Design review of a minibinder against archaeal RNA polymerase subunit K

The target is DNA-directed RNA polymerase subunit K from a Candidatus Bathyarchaeota archaeon. Its sequence, which may represent one domain of the protein, is: MALKKRISDNHVVIGPPHLTRYEYETLVAIRAIQIAYGAPAFLSKDELKMIDSSNPIQIAKMEISKKKVPLTICRYLPTGEYQLIPLAWLEVLDE

The binder is an 89-residue helical minibinder, starting from: SRPMTKLVLQIILEVLKDLDAGLRKEFKAEGFSDAQIQAKVKATVQPFLKPVFGFVLSMGLDLSDFYNEIKDEEPEVTQAMIQEAIDAL

Co-folded model of the target and the binder:
């Protein structure tokens, strides 16, 4: 088992300051599945009216873009060092 | 259980299509050739399924047959295989 070394900085050290396409789609998939299984949405009734609230993917995308859900990602360096990065620290790009 | 499994697989397929399309658009904007884009998209999409299916399995769904088939295929073929499997449920 490779030795894991956690980076404990209070800002993004590993990778770009935004959520990558891969990370974004992974979070959307996981969150949409949680919602499909009955997890409550972190969106207000007004926010839910802006989307198709029967579609768990649309709910997940809005939650992530508005940072309404407390998600954390893990990024690794080739050395085995890693950083746990809260979604709140990352810019979410809509394009 | 089968309607829930089908819904979950449909979510995964839609996300895979979004990932594939988004990556191709981003790599094209960066100036990569079509051959380079195909290789880079495959390298990104192929390992995407493992963490997603791992999470789904942790919730009690049995997608192991899908996962084993998908891990051995190219991303575009993988999407077709997922859809065929959903239709068979």
């Amino acid at each position: 088992m490779a030795l894991k070394k956690r980076i404990s900085d209070n800002h993004v050290v590993i990778g770009p300051p935004h959520l990558t396409r891969y990370e974004y789609e992974t979070l959307v998939a996981i969150r949409a599945i949680q919602i499909a299984y009955g997890a409550p949405a972190f969106l207000s009734k007004d926010e839910l009216k802006m989307i198709d609230s029967s579609n768990p993917i649309q709910i997940a995308k809005m939650e992530i873009s508005k940072k309404k859900v407390p998600l954390t990602i893990c990024r690794y360096l080739p050395t085995g060092e890693y950083q746990l990065i809260p979604l709140a620290w990352l810019e979410v790009l809509d394009e | 259980s089968r309607p829930m499994t089908k819904l979950v697989l449909q979510i995964i397929l839609e996300v895979l299509k979004d990932l594939d399309a988004g990556l191709r658009k981003e790599f094209k904007a960066e100036g990569f050739s079509d051959a380079q884009i195909q290789a880079k998209v495959k390298a990104t999409v192929q390992p995407f399924l493992k963490p997603v299916f791992g999470f789904v399995l942790s919730m009690g769904l049995d997608l192991s047959d899908f996962y084993n088939e998908i891990k051995d295929e190219e991303p575009e073929v993988t999407q077709a295989m997922i859809q065929e499997a959903i239709d068979a449920l």

The site on the target is mostly helical. Its middle is nonpolar, formed by A29, I30, A32, I33 and A36 together with P56 and I57. Y37 lies at one end, while R21, Y22, E25 and K61 offer charged and polar groups toward the other. The binder covers this surface mainly with its first two helices. All structures and binding outcomes described here come from computation, and none has been measured.

Each step mutates the parent sequence, meaning the best design up to that point. The first is L19F, in helix 1, where the leucine rests against target R21 and E25. The variant comes out ahead in the prediction and becomes the parent sequence. Phenylalanine keeps those contacts and reaches target Y22, while binder V15 picks up target I57 and binder F48 picks up target A29. The broad ring probably fills this corner more completely.

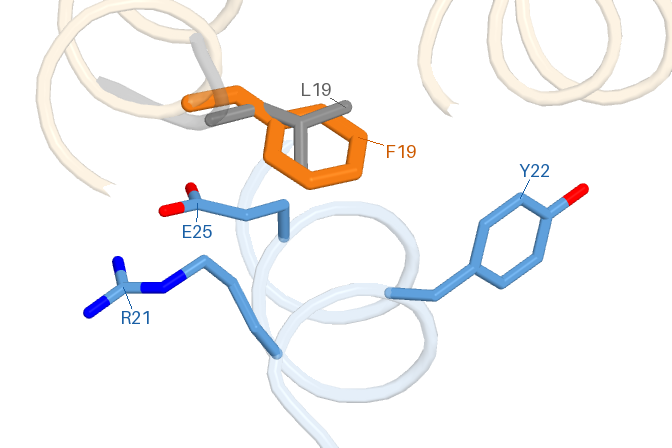
L19F beside target R21, Y22 and E25, with the old side chain in gray, the new one in orange and target residues in blue. Dashes in these pictures mark polar contacts in a single prediction; only those that persist from model to model count as bonds in the text.

E26D shortens a helix 1 glutamate that lies against target R21 and forms a salt bridge with it. The prediction is about level, so the parent sequence stays. Aspartate gives up the packing but keeps the salt bridge, suggesting that charge matters more here than length.

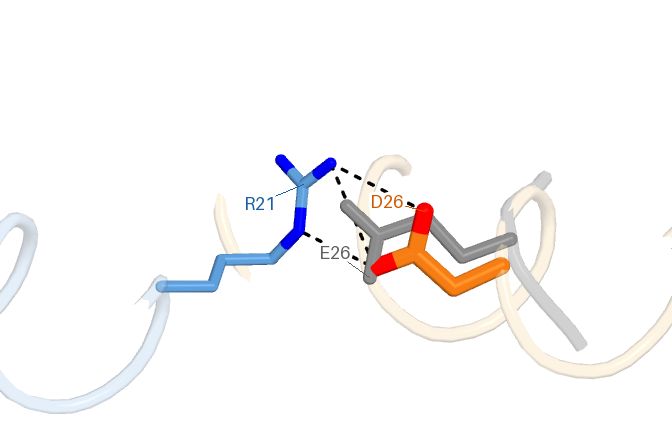
E26D beside target R21.

E26L replaces the same partner of target R21 with a nonpolar residue. This comes out far behind in the prediction. Leucine finds no lasting contact with the target, and the binder shifts position. The lost charge pair likely helps to locate this end of the helix.

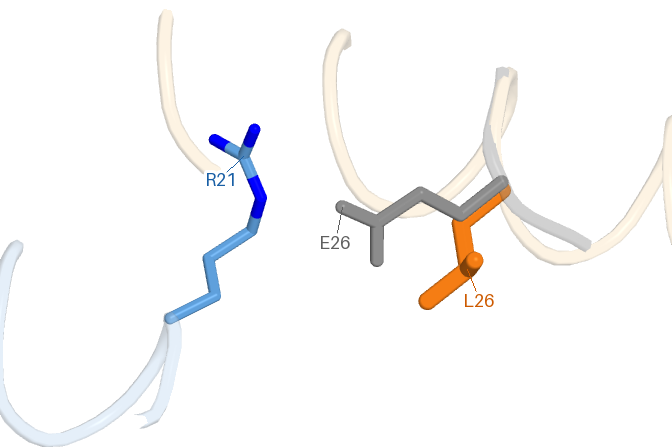
E26L beside target R21.

I11W/F19K changes two helix 1 residues. Binder I11 sits among target A32, I33, P56 and I57, and binder F19 covers target R21, Y22 and E25. The prediction puts the pair far behind. The binder cannot be placed reliably, so no new contacts can be read. Tryptophan may crowd the nonpolar center and lysine may repel target R21, but this step cannot separate the effects.

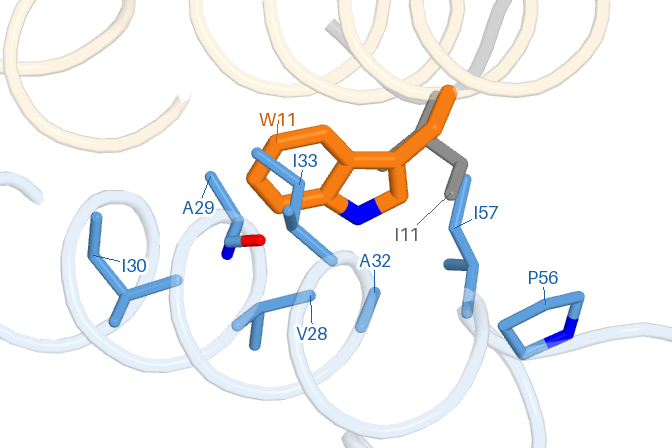
I11W, with the variant laid onto the earlier design's pose, among target V28, A29, I30, A32, I33, P56 and I57.

V15Y enlarges a helix 1 valine that touches target E25, A29 and I57. It falls far behind in the prediction. Tyrosine hydrogen-bonds to target E25 and reaches V28 and K61, but leaves A29, and binder F48 loses target Y22. A rigid ring seems to fit poorly here, and the new hydrogen bond apparently does not repay the disturbed packing.

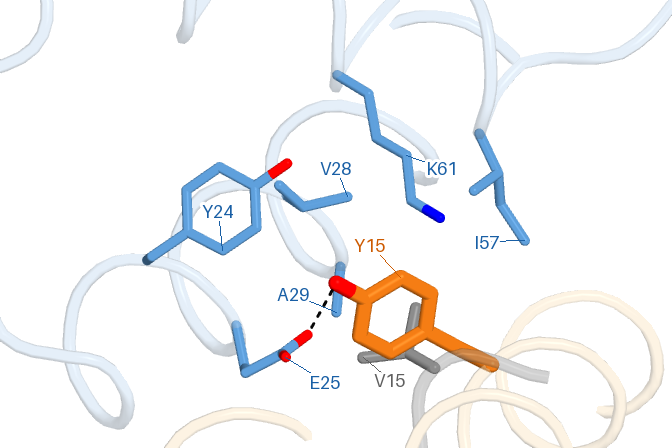
V15Y among target Y24, E25, V28, A29, I57 and K61.

In helix 2, V52I adds a carbon to a residue that only grazes target A29, I30 and I33. The variant draws roughly even in the prediction and is not kept. Isoleucine settles against target T26 and I30 while binder F48 loses target A29, so one contact may simply be traded for another.

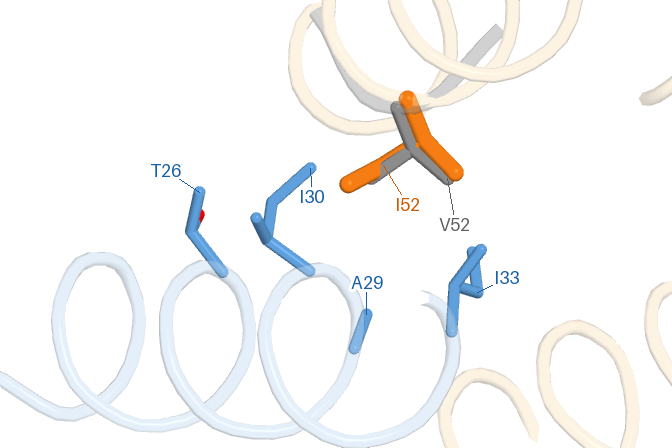
V52I near target T26, A29, I30 and I33.

Q79K alters a helix 4 glutamine that has no consistent contact with the target. It comes out ahead in the prediction and joins L19F in the parent sequence. Lysine makes no consistent contact either. Elsewhere, binder V52 gains target A29 and binder L61 slips away from target Y37, but these changes do not explain the gain.

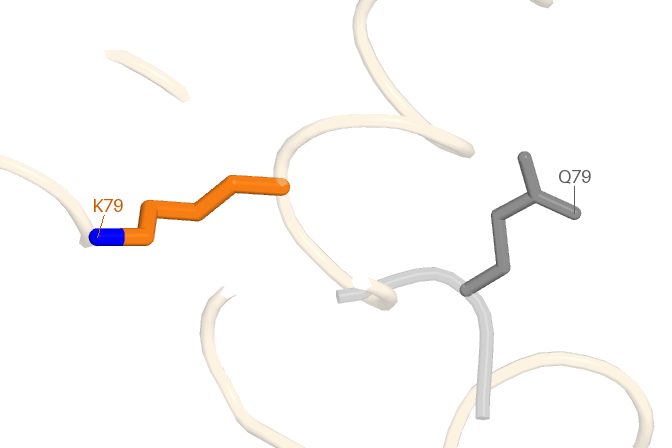
Q79K, with the old binder laid onto the new pose and no target residue close enough to draw.

T44L replaces a helix 2 threonine that just brushes target Y22. The prediction hardly moves, and threonine stays. Leucine's contact with the tyrosine is equally marginal, so its extra nonpolar surface probably goes unused.

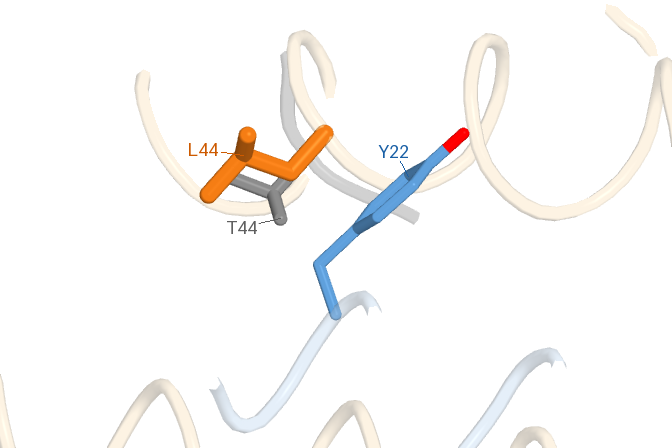
T44L near target Y22.

L7Y puts a ring in place of a helix 1 leucine lying against target A36. It comes out neither ahead nor behind in the prediction and is set aside. Tyrosine keeps that contact and extends to target P56. There appears to be room here, with little reward for filling it.

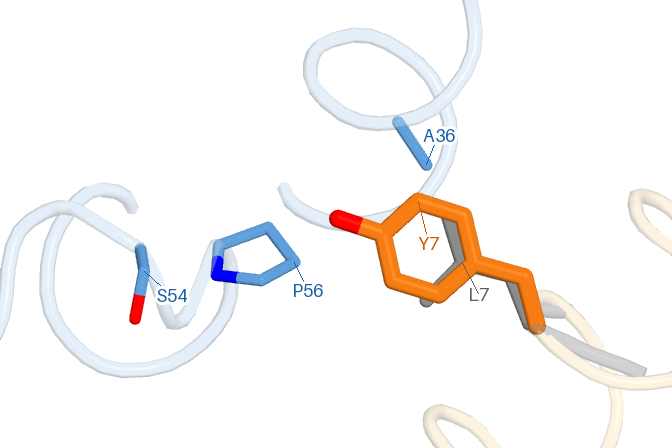
L7Y near target A36, S54 and P56.

V15M returns to the valine facing target E25, A29 and I57. The predicted result is a near tie, leaving the parent sequence unchanged. Methionine retains those partners and adds target V28, though binder D18 now lies near the like charge of target E25. Its flexible chain can presumably adapt to a space that tyrosine cannot.

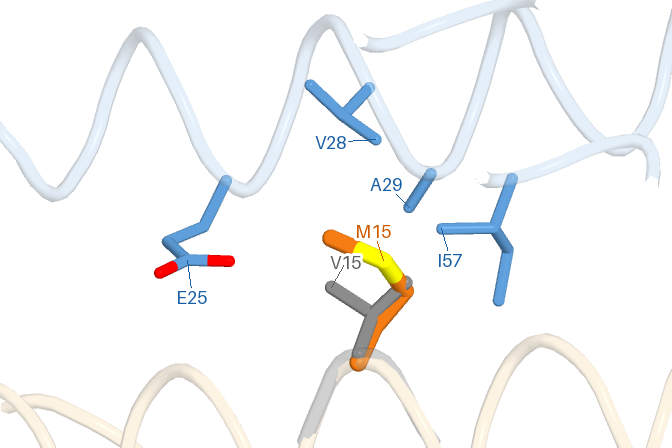
V15M among target E25, V28, A29 and I57.

F19L restores the starting leucine in place of the ring that covers target R21, Y22 and E25, now with binder K79 present. The reversion lands far behind in the prediction. Leucine does not reach target Y22, binder V15 loses target I57, and binder D18 sits close to target E25. This largely undoes the contact changes of the first step, suggesting that the ring also influences how its neighbors sit.

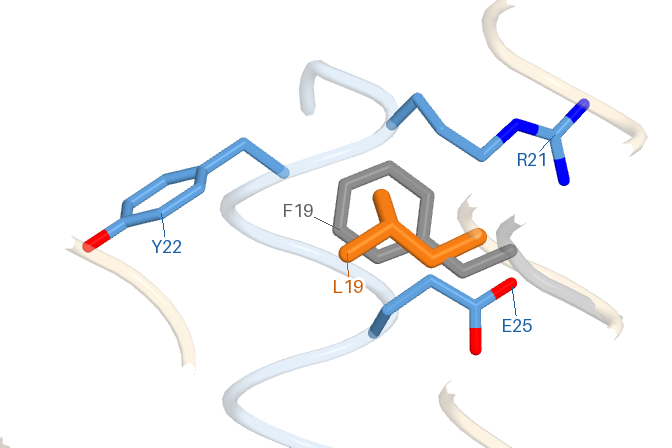
F19L beside target R21, Y22 and E25.

E26H/L61Y changes the glutamate paired with target R21 and a loop leucine that skims target Y37. Together they come out far behind in the prediction. No dependable arrangement of the complex emerges. Loss of the negative charge is a plausible cause, given E26L, but a contribution from L61Y cannot be excluded.

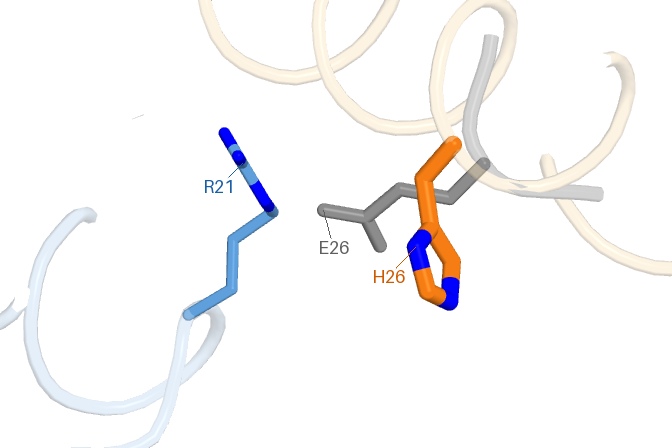
E26H beside target R21.

F19Y adds a hydroxyl to the ring lying on target R21, Y22 and E25. The two rings finish about level in the prediction, and phenylalanine is retained. Tyrosine touches target R21 and E25 but not Y22, while binder P51 gains target T26. Aromatic bulk may therefore count for more at this position than the particular contact with target Y22.

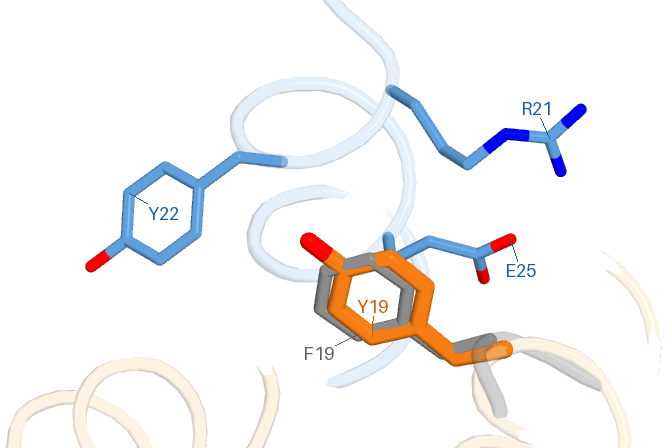
F19Y beside target R21, Y22 and E25.

I11W is next made alone, at the isoleucine nestled among target A32, I33, P56 and I57. The prediction leaves it far behind. Tryptophan keeps target P56 and I57 but exchanges A32 and I33 for A36. Binder L7 loses target A36, and binder V15 loses target E25. The ring is probably too large for the recess and displaces its neighbors, which could be enough to account for the I11W/F19K result.

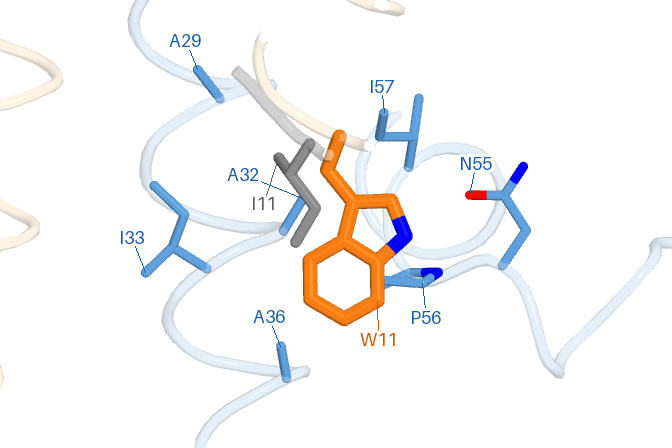
I11W among target A29, A32, I33, A36, N55, P56 and I57.

F19N substitutes a small amide for the ring against target R21, Y22 and E25. It comes out behind in the prediction. Asparagine holds on to target E25 alone, consistent with a need for more bulk, although the contacts do not explain why it costs less than leucine.

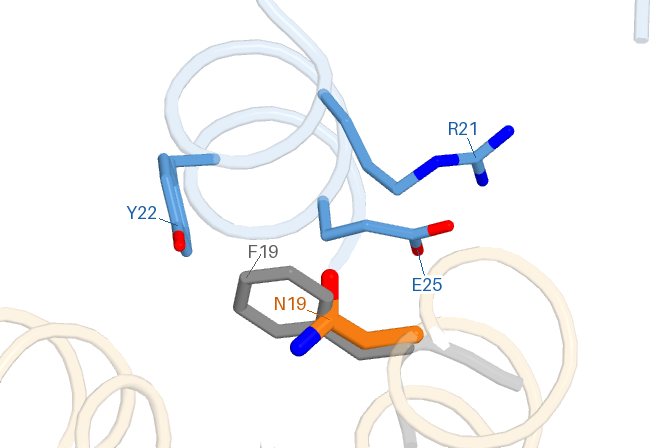
F19N beside target R21, Y22 and E25.

E14R reverses the charge of a helix 1 residue that leans on target I57. The variant trails the parent sequence in the prediction. Arginine keeps the contact, and binder M4 and L61 even regain target A36 and Y37, respectively, so lost packing is not an evident cause. A positive charge may be less welcome in the region of target K61, but no direct contact shows this.

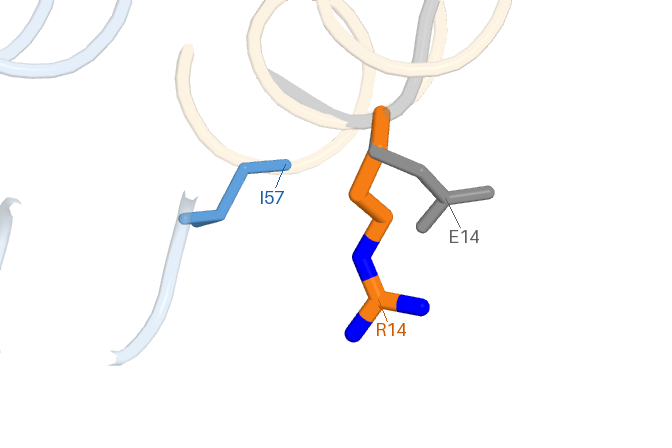
E14R beside target I57.

M4S/P47W changes a helix 1 methionine resting on target Y37 and a helix 2 proline that scarcely reaches target Y22. The pair holds about even in the prediction and is not carried forward. Serine has no stable target contact, whereas tryptophan lies against target Y22 and makes a backbone hydrogen bond with it. A loss and a gain may cancel, or both mutations may matter little.

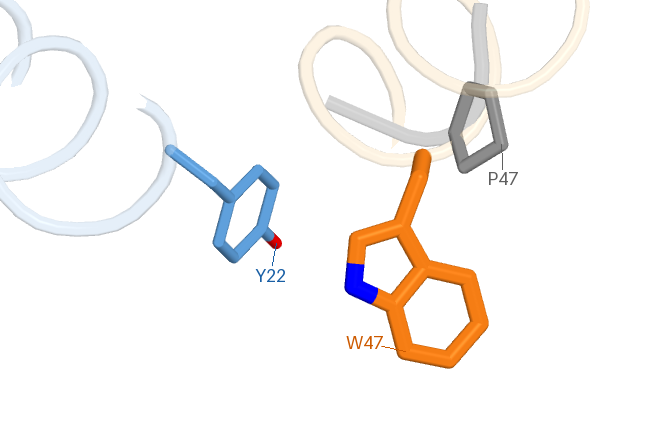
P47W beside target Y22.

F19L/P47D combines leucine in place of the ring on target R21, Y22 and E25 with aspartate in place of the proline at the edge of target Y22. The combination comes out ahead in the prediction and becomes the parent sequence. Leucine again touches only target R21 and E25, but binder D47 packs against target Y22 and makes a backbone hydrogen bond with it, and binder T44 closes onto the same tyrosine. Binder E26 loses its packing against target R21 but keeps the salt bridge.

Because F19L alone falls far behind this same parent sequence, the credit goes to P47D, at least alongside leucine. Helix 2 may now supply enough hold on this end of the site to make the ring unnecessary. Removing proline could relax the local backbone, but since P47W makes similar contacts, the role of the aspartate's charge is unresolved.

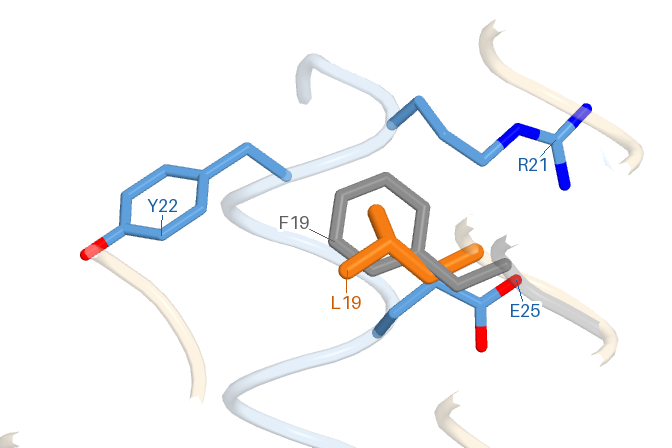
F19L, from the F19L/P47D step, beside target R21, Y22 and E25.

L7F places another aromatic residue at the leucine that meets target A36. The prediction is essentially unchanged, and leucine stays. Like tyrosine, phenylalanine adds target P56, which supports reading this position as tolerant of larger side chains.

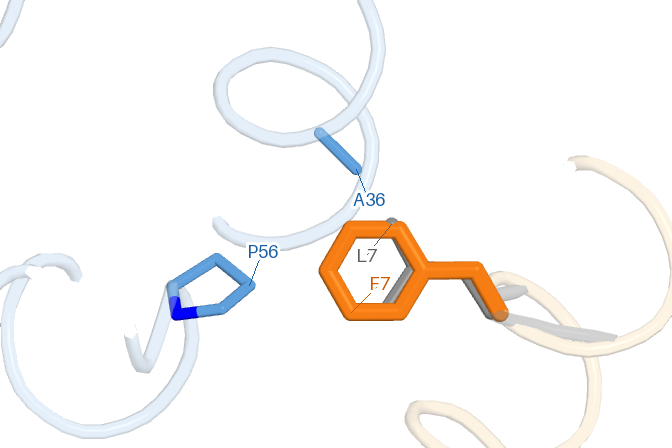
L7F near target A36 and P56.

The best design overall is the starting binder with P47D/Q79K, position 19 having returned to leucine. It comes out far ahead of the start in the prediction, and its interface is modelled with confidence. Its sequence is: SRPMTKLVLQIILEVLKDLDAGLRKEFKAEGFSDAQIQAKVKATVQDFLKPVFGFVLSMGLDLSDFYNEIKDEEPEVTKAMIQEAIDAL

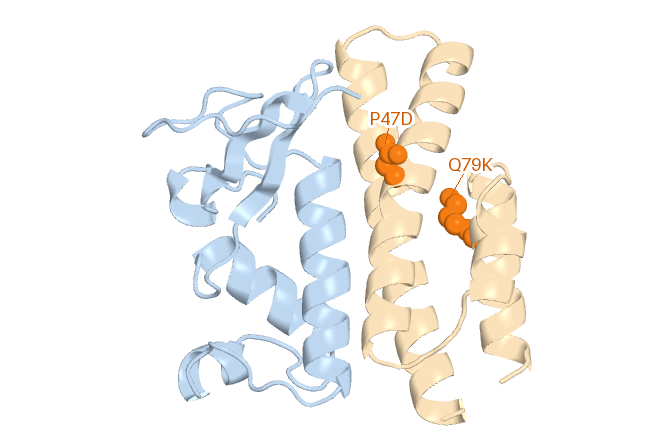
The whole final complex, with the target in pale blue, the binder in pale orange and the side chains changed by P47D/Q79K as orange spheres.

For this target, the predictions favor aliphatic side chains over the nonpolar center. Binder I11 fits among target A32, I33, P56 and I57, and valine or flexible methionine at binder position 15 covers target A29. Binder F48 lies across target Y22, E25, T26 and A29, and binder F55 across target I30, I33 and Q34, although neither is tested by mutation.

At the polar end, the predictions favor an acid at binder position 26, either glutamate or aspartate, to pair with target R21. Binder D18, also untested, forms a salt bridge with target K61. Around target R21 and Y22, they favor an aromatic residue at binder position 19 while position 47 is proline, and favor L19 with D47 still more; F19 with D47 remains untried. Lysine at binder position 79 is preferred for reasons the contacts do not reveal.

The predictions argue against tryptophan at binder position 11, tyrosine at 15, arginine at 14 and removal of the acid at 26. Larger side chains at binder positions 7, 44 and 52 are tolerated but bring no predicted gain in binding.